The starting design is a helical minibinder of 67 residues, sitting across helices and loops of an archaeal Trm112p-like protein.

Target sequence: MMFRLMDLLACPICKSFPLKLLIFKKGESRKVGKPPKCEEYCGYDGKSVSELDRLHCDICAKVEIIDGMLICPSCGRWYPIEEEIPRMMPDEFREKDEELKFLKKHASAIPSEILMNGKPFHL

Starting binder: MSLLELLKKFFKSLFEGDEDSEFGTREHLRRVLTLSAEEWEEIMKEAKSPEEKQEVIDNHAKLMKAF

A model of the two together, with the target as the first chain:
């Protein structure tokens, strides 16, 4: 996942935008070419584009988010990023045992509120 | 046109027939990347087989990985 995706993604349940991003693992991007400029939200700086004096898109474009979590600030749902893929699926597509394994794997990096009270699954 | 047929055309345009600016716009990408729960349910009802359901899920994940 690239940071620029934060300018596009909304919660599939409540449609809230932007989402909160947690990064558990990152690496160098292998993608070629210049990414489009973000229009509304800068995922790299965690702020609206309008609130920034300058953008760091050349640095931003070099980073691949390998593992992480997207959090809806409106409804408290979380969505895993695994192997560079954000899994933005409705609850019925999510397998409880696999989702709990993800939480346990990354527990030290996940806020207690999400671990204990996160939706649709928590410890 | 059903949402499933639209989505399939979108995948085909992005994976095979690149550089068509009509489907590469932020508005179109945002629509396809941010499918709602209601839209997923509609797509899964329209899909004719378990194989077609899985193909849609896999192509959507491939799109997410590309961006």
């Amino acid at each position: 996942m690239m940071f620029r995706l934060m300018d596009l993604l909304a919660c599939p349940i409540c449609k809230s935008f932007p989402l909160k991003l947690l990064i558990f693992k990152k690496g160098e991007s292998r993608k070629v070419g210049k990414p489009p400029k973000c229009e509304e939200y800068c995922g790299y700086d965690g702020k609206s584009v309008s609130e920034l004096d300058r953008l760091h898109c050349d640095i931003c474009a070099k980073v691949e988010i390998i593992d992480g979590m997207l959090i809806c600030p409106s409804c408290g749902r979380w969505y895993p990023i695994e192997e560079e893929i954000p899994r933005m699926m409705p609850d019925e597509f999510r397998e409880k045992d696999e989702e709990l394994k993800f939480l346990k794997k990354h527990a030290s990096a996940i806020p207690s509120e999400i671990l204990m009270n996160g939706k649709p699954f928590h410890l | 046109m059903s949402l499933l047929e639209l989505l399939k055309k979108f995948f085909k345009s992005l994976f095979e027939g690149d550089e068509d600016s009509e489907f590469g716009t932020r508005e179109h990408l945002r629509r396809v990347l941010t499918l709602s729960a209601e839209e997923w349910e509609e797509i899964m009802k329209e899909a004719k087989s378990p194989e077609e359901k899985q193909e849609v899920i896999d192509n959507h994940a491939k799109l997410m990985k590309a961006f």

On the binder's second helix, R26 forms salt bridges with target D7 and E40, while R30 hydrogen-bonds to the backbone of target L8. On the third, A37 makes a backbone-to-backbone hydrogen bond with target P12, and W40 lies against target M89, P90 and F93. The fourth brings A61, M64 and K65 to the loop around target I85 and P86.

Each step alters the template, meaning the best design so far, and residues belong to the binder unless marked as the target's. All structures and binding outcomes here are computational predictions, presumably sensible but not measured.

## Step 1: Positions 64 and 67

Q: What is M64->K + F67->V likely to do to binding?

A: Likely diminish it. K64 trades methionine's contact with target L9 for target L5, and V67 lacks the backbone hydrogen bond to target R4. A37 also loses its bond to target P12. A charge among nonpolar side chains may be the problem, though neither change is tested alone.

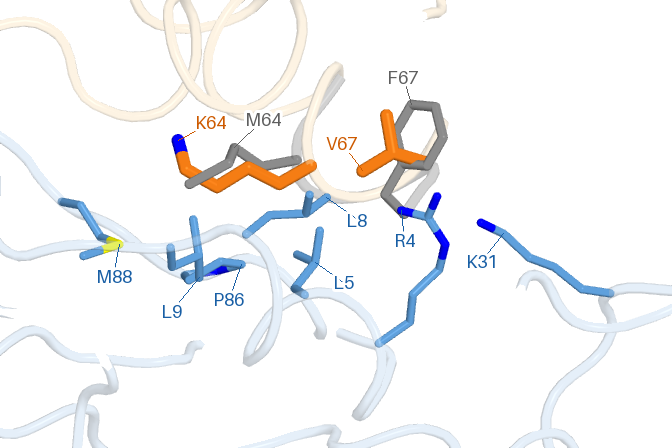
M64->K + F67->V near target R4, L5, L9, P86 and M88, with old side chains gray, new ones orange and target residues blue. These views use one predicted model apiece and draw its polar contacts as dashes; the text follows the consensus of the predictions, so the two can differ.

## Step 2: Positions 27 and 64

Q: If E27->A + M64->L were the only difference from the template, would binding stay the same?

A: Yes, it is predicted to stay about level, and the template is kept. Position 27 has no lasting target contact either way. L64 still meets target P86 but leaves target L9 and M88, so methionine's longer reach seems dispensable.

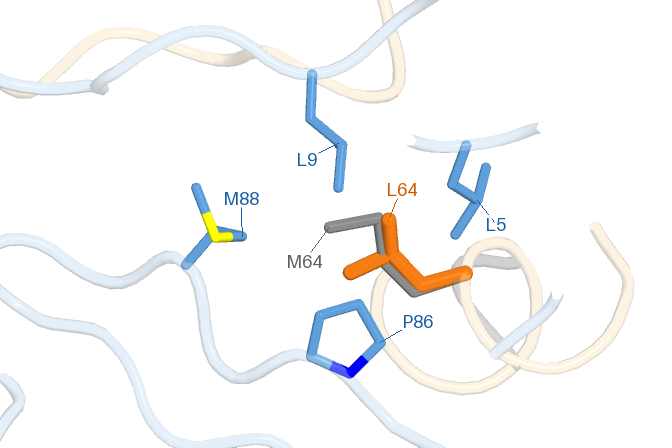
M64->L beside target L5, L9, P86 and M88.

## Step 3: Positions 36 and 38

Q: Should I prioritize S36->K + E38->S when choosing binders to make?

A: No, predicted binding falls. In the template, S36 only grazes target P12 and K15, and E38 has no regular partner. The variant cannot be placed reliably, so it is only a guess that a more positive surface sits poorly near target K15.

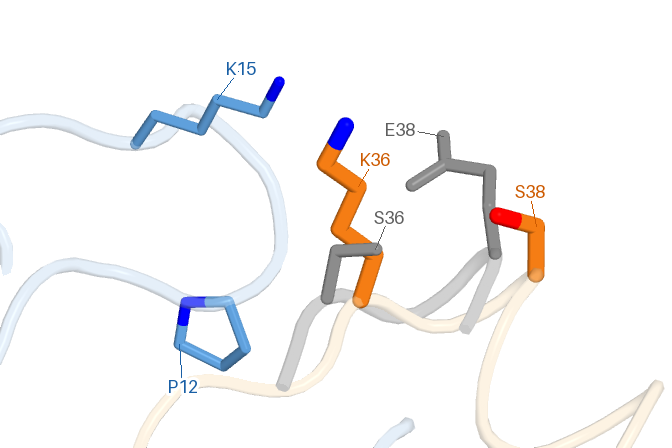
S36->K + E38->S with target P12 and K15.

## Step 4: Positions 37 and 61

Q: True or false: the A37->L + A61->I variant is predicted to bind less tightly than the template.

A: True. A37 nestles against target P12 and P90, and A61 against target I85. Larger side chains may crowd either spot, but the model finds no convincing arrangement to check this against.

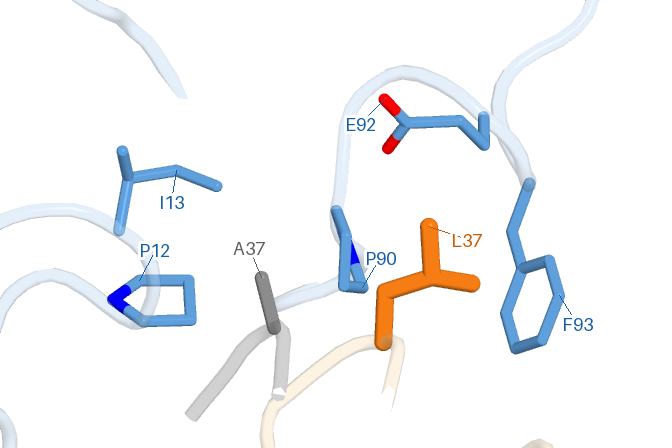
A37->L with target P12, I13, P90, E92 and F93.

## Step 5: Positions 65 and 67

Q: What is K65->M + F67->I likely to do to binding?

A: Likely nothing, so the template stays. M65 keeps the backbone hydrogen bond to target K31 and the contact with target I85, but leaves target E84. I67 swaps the bond to target R4 for a nonpolar contact with target L5. These gains and losses may cancel.

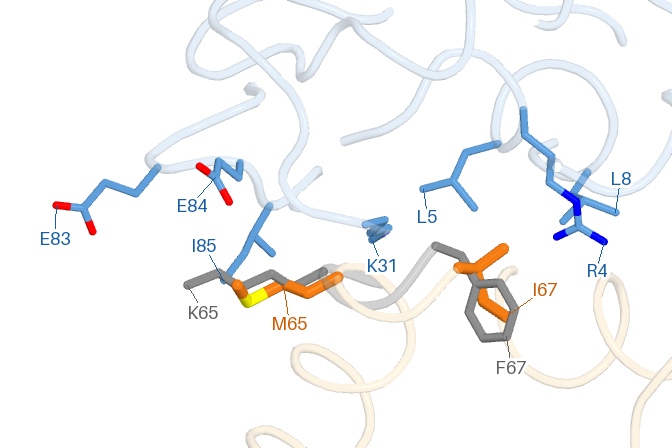
K65->M + F67->I near target R4, L5, K31, E84 and I85.

## Step 6: Positions 35 and 36

Q: With L35->Y + S36->H as the only difference, would binding remain the same?

A: No, it is expected to decrease. The original loop residues skim target P12, with S36 also near target K15. Two rings might disturb this loop, but the variant's position on the target is too uncertain to say.

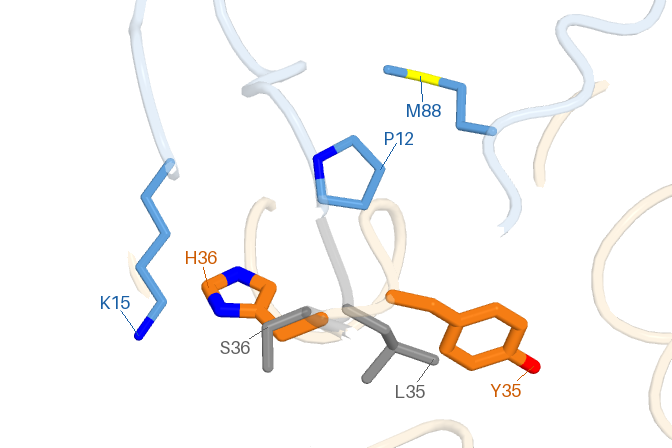
L35->Y + S36->H with target P12, K15 and M88.

## Step 7: Positions 35 and 64

Q: Does L35->F + M64->L deserve priority?

A: Yes, predicted binding rises, and both changes enter the template. F35 brushes target P12 as lightly as leucine does, and L64 keeps only target P86. R26 settles against target D7, while L33, T34 and W40 each shed some contact. The level result with L64 in step 2 hints that F35 matters, but it is never isolated and the contacts do not explain the gain.

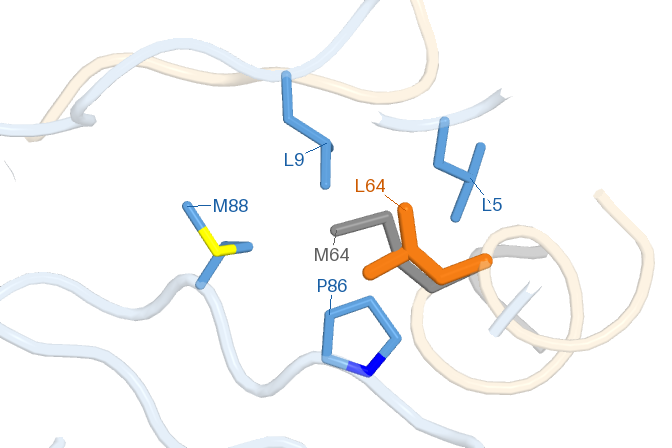
M64->L among target L5, L9, P86 and M88.

## Step 8: Position 29

Q: True or false: the L29->I variant binds less tightly than the template.

A: True, according to the prediction. Leucine touches target L8 and P36, whereas isoleucine reaches only the former. L33 and W40 regain contacts, but R26 fits less closely against target D7 and K65 leaves target E84. Branching nearer the backbone probably suits this site less well.

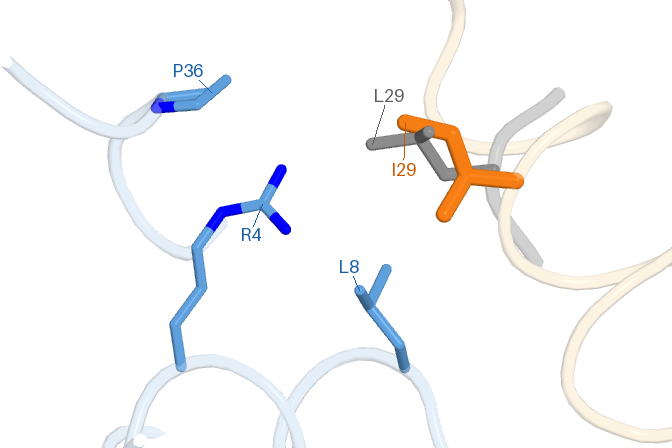
L29->I with target R4, L8 and P36.

## Step 9: Position 34

Q: What is T34->S likely to do to binding?

A: Likely enhance it, and S34 joins the template. Serine keeps the contact with target L9 and adds a hydrogen bond to the backbone of target A10. Both side chains carry a hydroxyl, so dropping threonine's methyl group may let it turn toward that backbone.

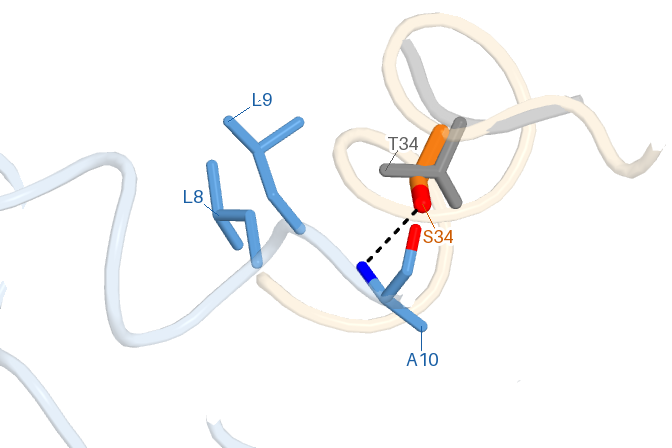
T34->S beside target L8, L9 and A10.

## Step 10: Position 33

Q: If L33->F were the only difference, would binding hold steady?

A: No, it is predicted to drop sharply. Leucine only skims target L5, L8 and L9, while phenylalanine presses against the first two. Despite other added contacts, R30 loses its hydrogen bond to the backbone of target L8, and S34 leaves target L9. The ring may push its neighbors out of position.

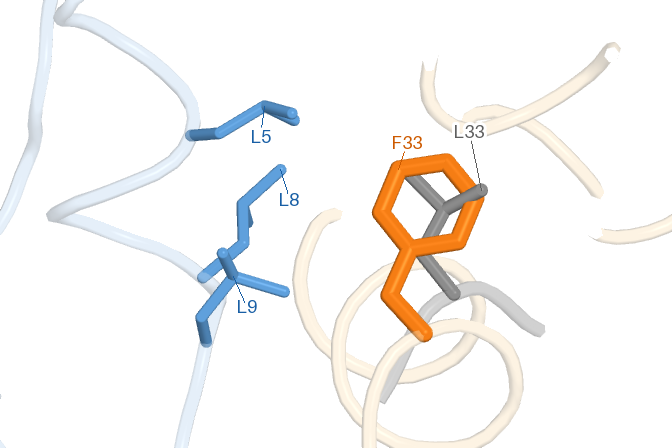
L33->F with target L5, L8 and L9.

## Step 11: Position 61

Q: Should I prioritize A61->E?

A: There is no particular reason to, since predicted binding is about the same and the template keeps alanine. Glutamate retains the contact with target I85 and adds a salt bridge to target R87. The cost of drawing both charges away from water may offset their attraction.

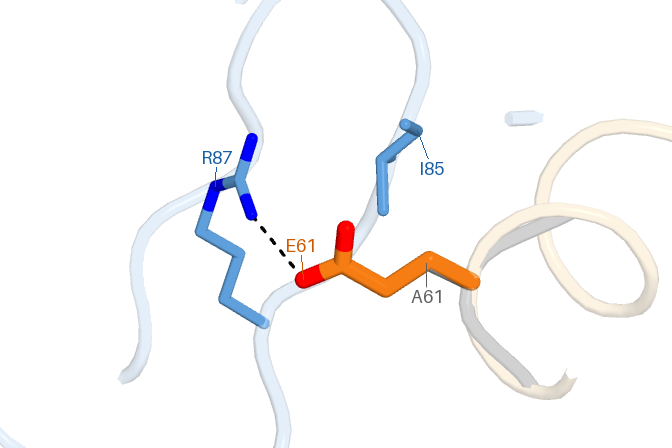
A61->E beside target I85 and R87.

## Step 12: Positions 46 and 57

Q: True or false: E46->D + I57->F loosens binding relative to the template.

A: True, in the model. Position 46 has no stable contact before or after. F57 adds target F93 to isoleucine's contact with target M89, and K65 gains a salt bridge to target E84, but F67 comes away from target L5. The ring may shift the fourth helix, or aspartate may destabilize the third.

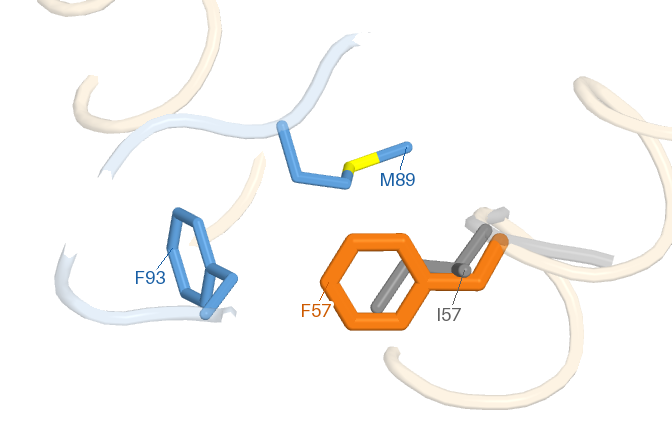
I57->F with target M89 and F93.

## Step 13: Positions 26 and 29

Q: What is R26->S + L29->R likely to do to binding?

A: Likely diminish it greatly. Serine cannot replace the salt bridges from R26 to target D7 and E40, and R29 puts a charge where leucine meets target L8. Either could be costly, and with no dependable model of the complex the blame stays undivided.

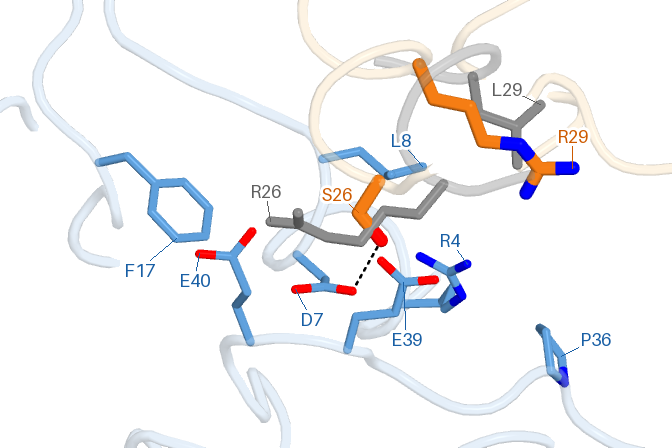
R26->S + L29->R near target D7, L8, P36, E39 and E40.

## Step 14: Positions 34 and 37

Q: Would binding remain the same with only S34->T + A37->K?

A: No, a large decrease is predicted. Threonine gives up the hydrogen bond to target A10, undoing step 9. K37 keeps alanine's contacts and adds target I13, but E38 loses a salt bridge to target K15, L29 leaves target L8, and E41 nears the like-charged target E92. Accommodating lysine may compound the loss of serine.

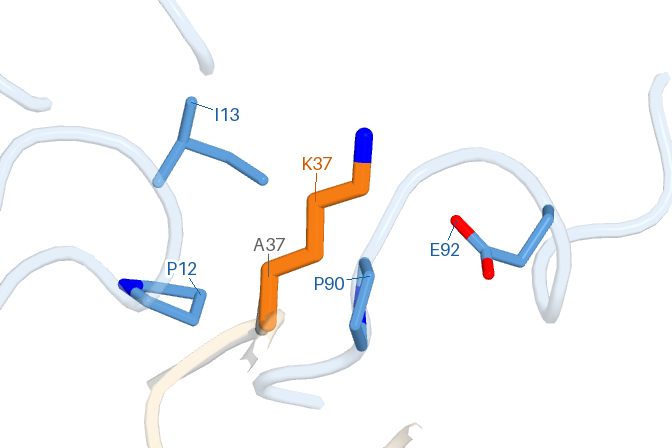
A37->K with target P12, I13, P90 and E92.

## Step 15: Position 36

Q: Is S36->P worth prioritizing?

A: No, computed binding falls steeply. Proline rests against target K15, which serine only grazes. R30, L33 and W40 gain contacts too, while S34 loses target L9. This hardly explains so large a drop, but proline's rigid ring and missing backbone NH may strain the turn into the third helix.

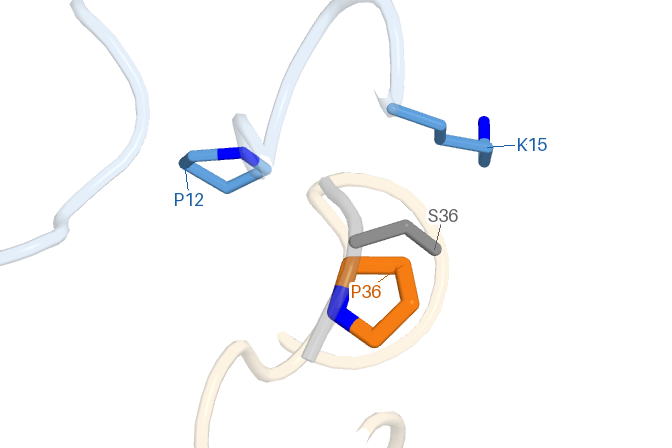
S36->P beside target P12 and K15.

## Step 16: Positions 57 and 64

Q: True or false: the I57->M + L64->P variant binds less tightly than the template.

A: True, by a wide predicted margin. In the template, I57 meets target M89 and L64 meets target P86, but the variant has no trustworthy placement. Proline probably disrupts the fourth helix, though methionine may contribute to the loss.

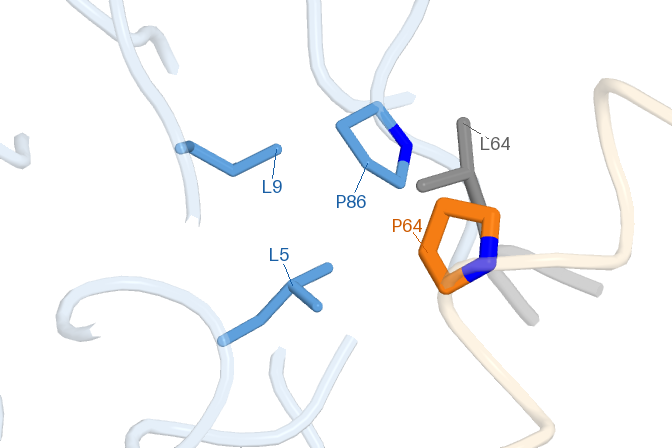
L64->P with target L5, L9 and P86.

## Step 17: Positions 37 and 40

Q: What is A37->I + W40->S likely to do to binding?

A: Likely weaken it severely. Isoleucine adds bulk beside target P12, and serine removes the broad ring that covers target M89 and P90. Crowding and lost nonpolar surface are both plausible causes, but the model cannot settle on how this variant sits.

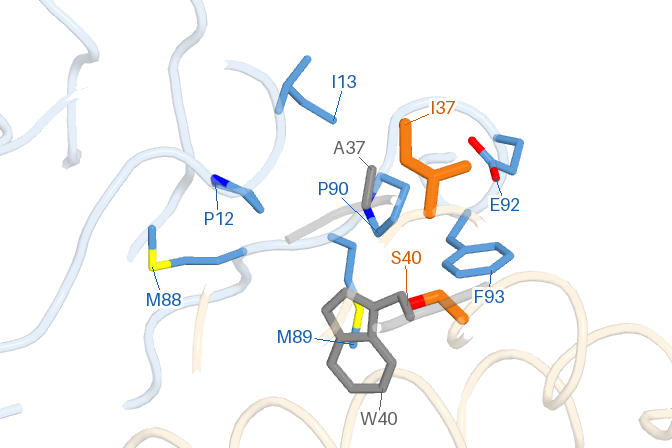
A37->I + W40->S near target P12, I13, M89, P90 and F93.

## Step 18: Positions 19 and 56

Q: If E19->Y + V56->A were the only difference, would binding stay the same?

A: No, it is predicted to increase, and the template takes both changes. Neither position makes lasting contact with the target before or after, yet W40 regains target F93. The effect is presumably indirect and cannot be assigned to either change.

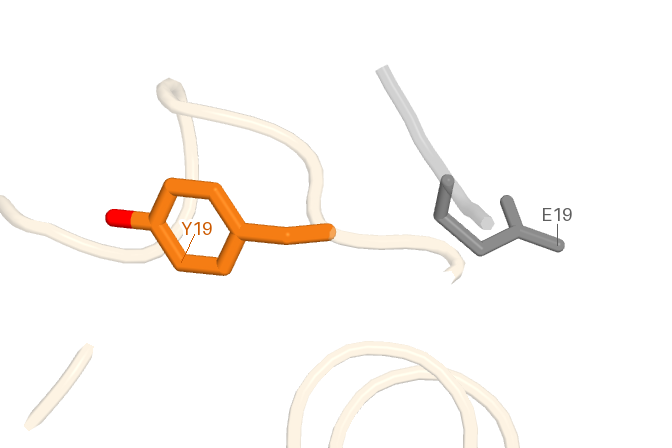
E19->Y, with the old binder laid onto the new pose and no target residue close enough to draw.

## The resulting design

The best design overall comes from step 18 and carries E19->Y + T34->S + L35->F + V56->A + M64->L. It is predicted to bind far better than the starting design, with a confidently modelled interface.

Final binder: MSLLELLKKFFKSLFEGDYDSEFGTREHLRRVLSFSAEEWEEIMKEAKSPEEKQEAIDNHAKLLKAF

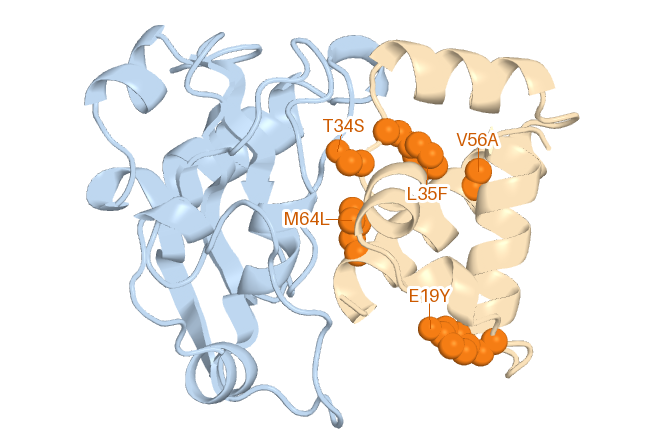
The whole final complex, with the target pale blue, the binder pale orange and side chains that differ from the start as orange spheres.

## What this target wants

The predictions favor a binder with arginine at 26, facing the acidic target D7, E39 and E40, and with L29 and R30 against target L8. The middle of the interface relies on the target's backbone, where S34 bonds to target A10 and A37 to target P12. Small residues seem to suit this stretch. Serine beats threonine at 34, and every replacement of S36 or A37 fares worse, although most come paired with another change.

Nonpolar side chains cover much of the rest: W40, M44 and I57 on the patch formed by target M89, P90 and F93, and L64 on target P86. At the edges, E38 pairs with target K15 and the backbone of K65 bonds to target K31. F35, Y19 and A56 belong to favored variants, though their individual roles are unresolved.

The predictions argue against isoleucine at 29, phenylalanine at 33 and proline at 36. Less directly, they disfavor lysine or proline at 64 and shrinking R26 or W40 to serine. Extra contact alone is a poor guide here, since several bulkier variants touch more of the target at the changed site, lose an interaction elsewhere and are predicted to bind less well.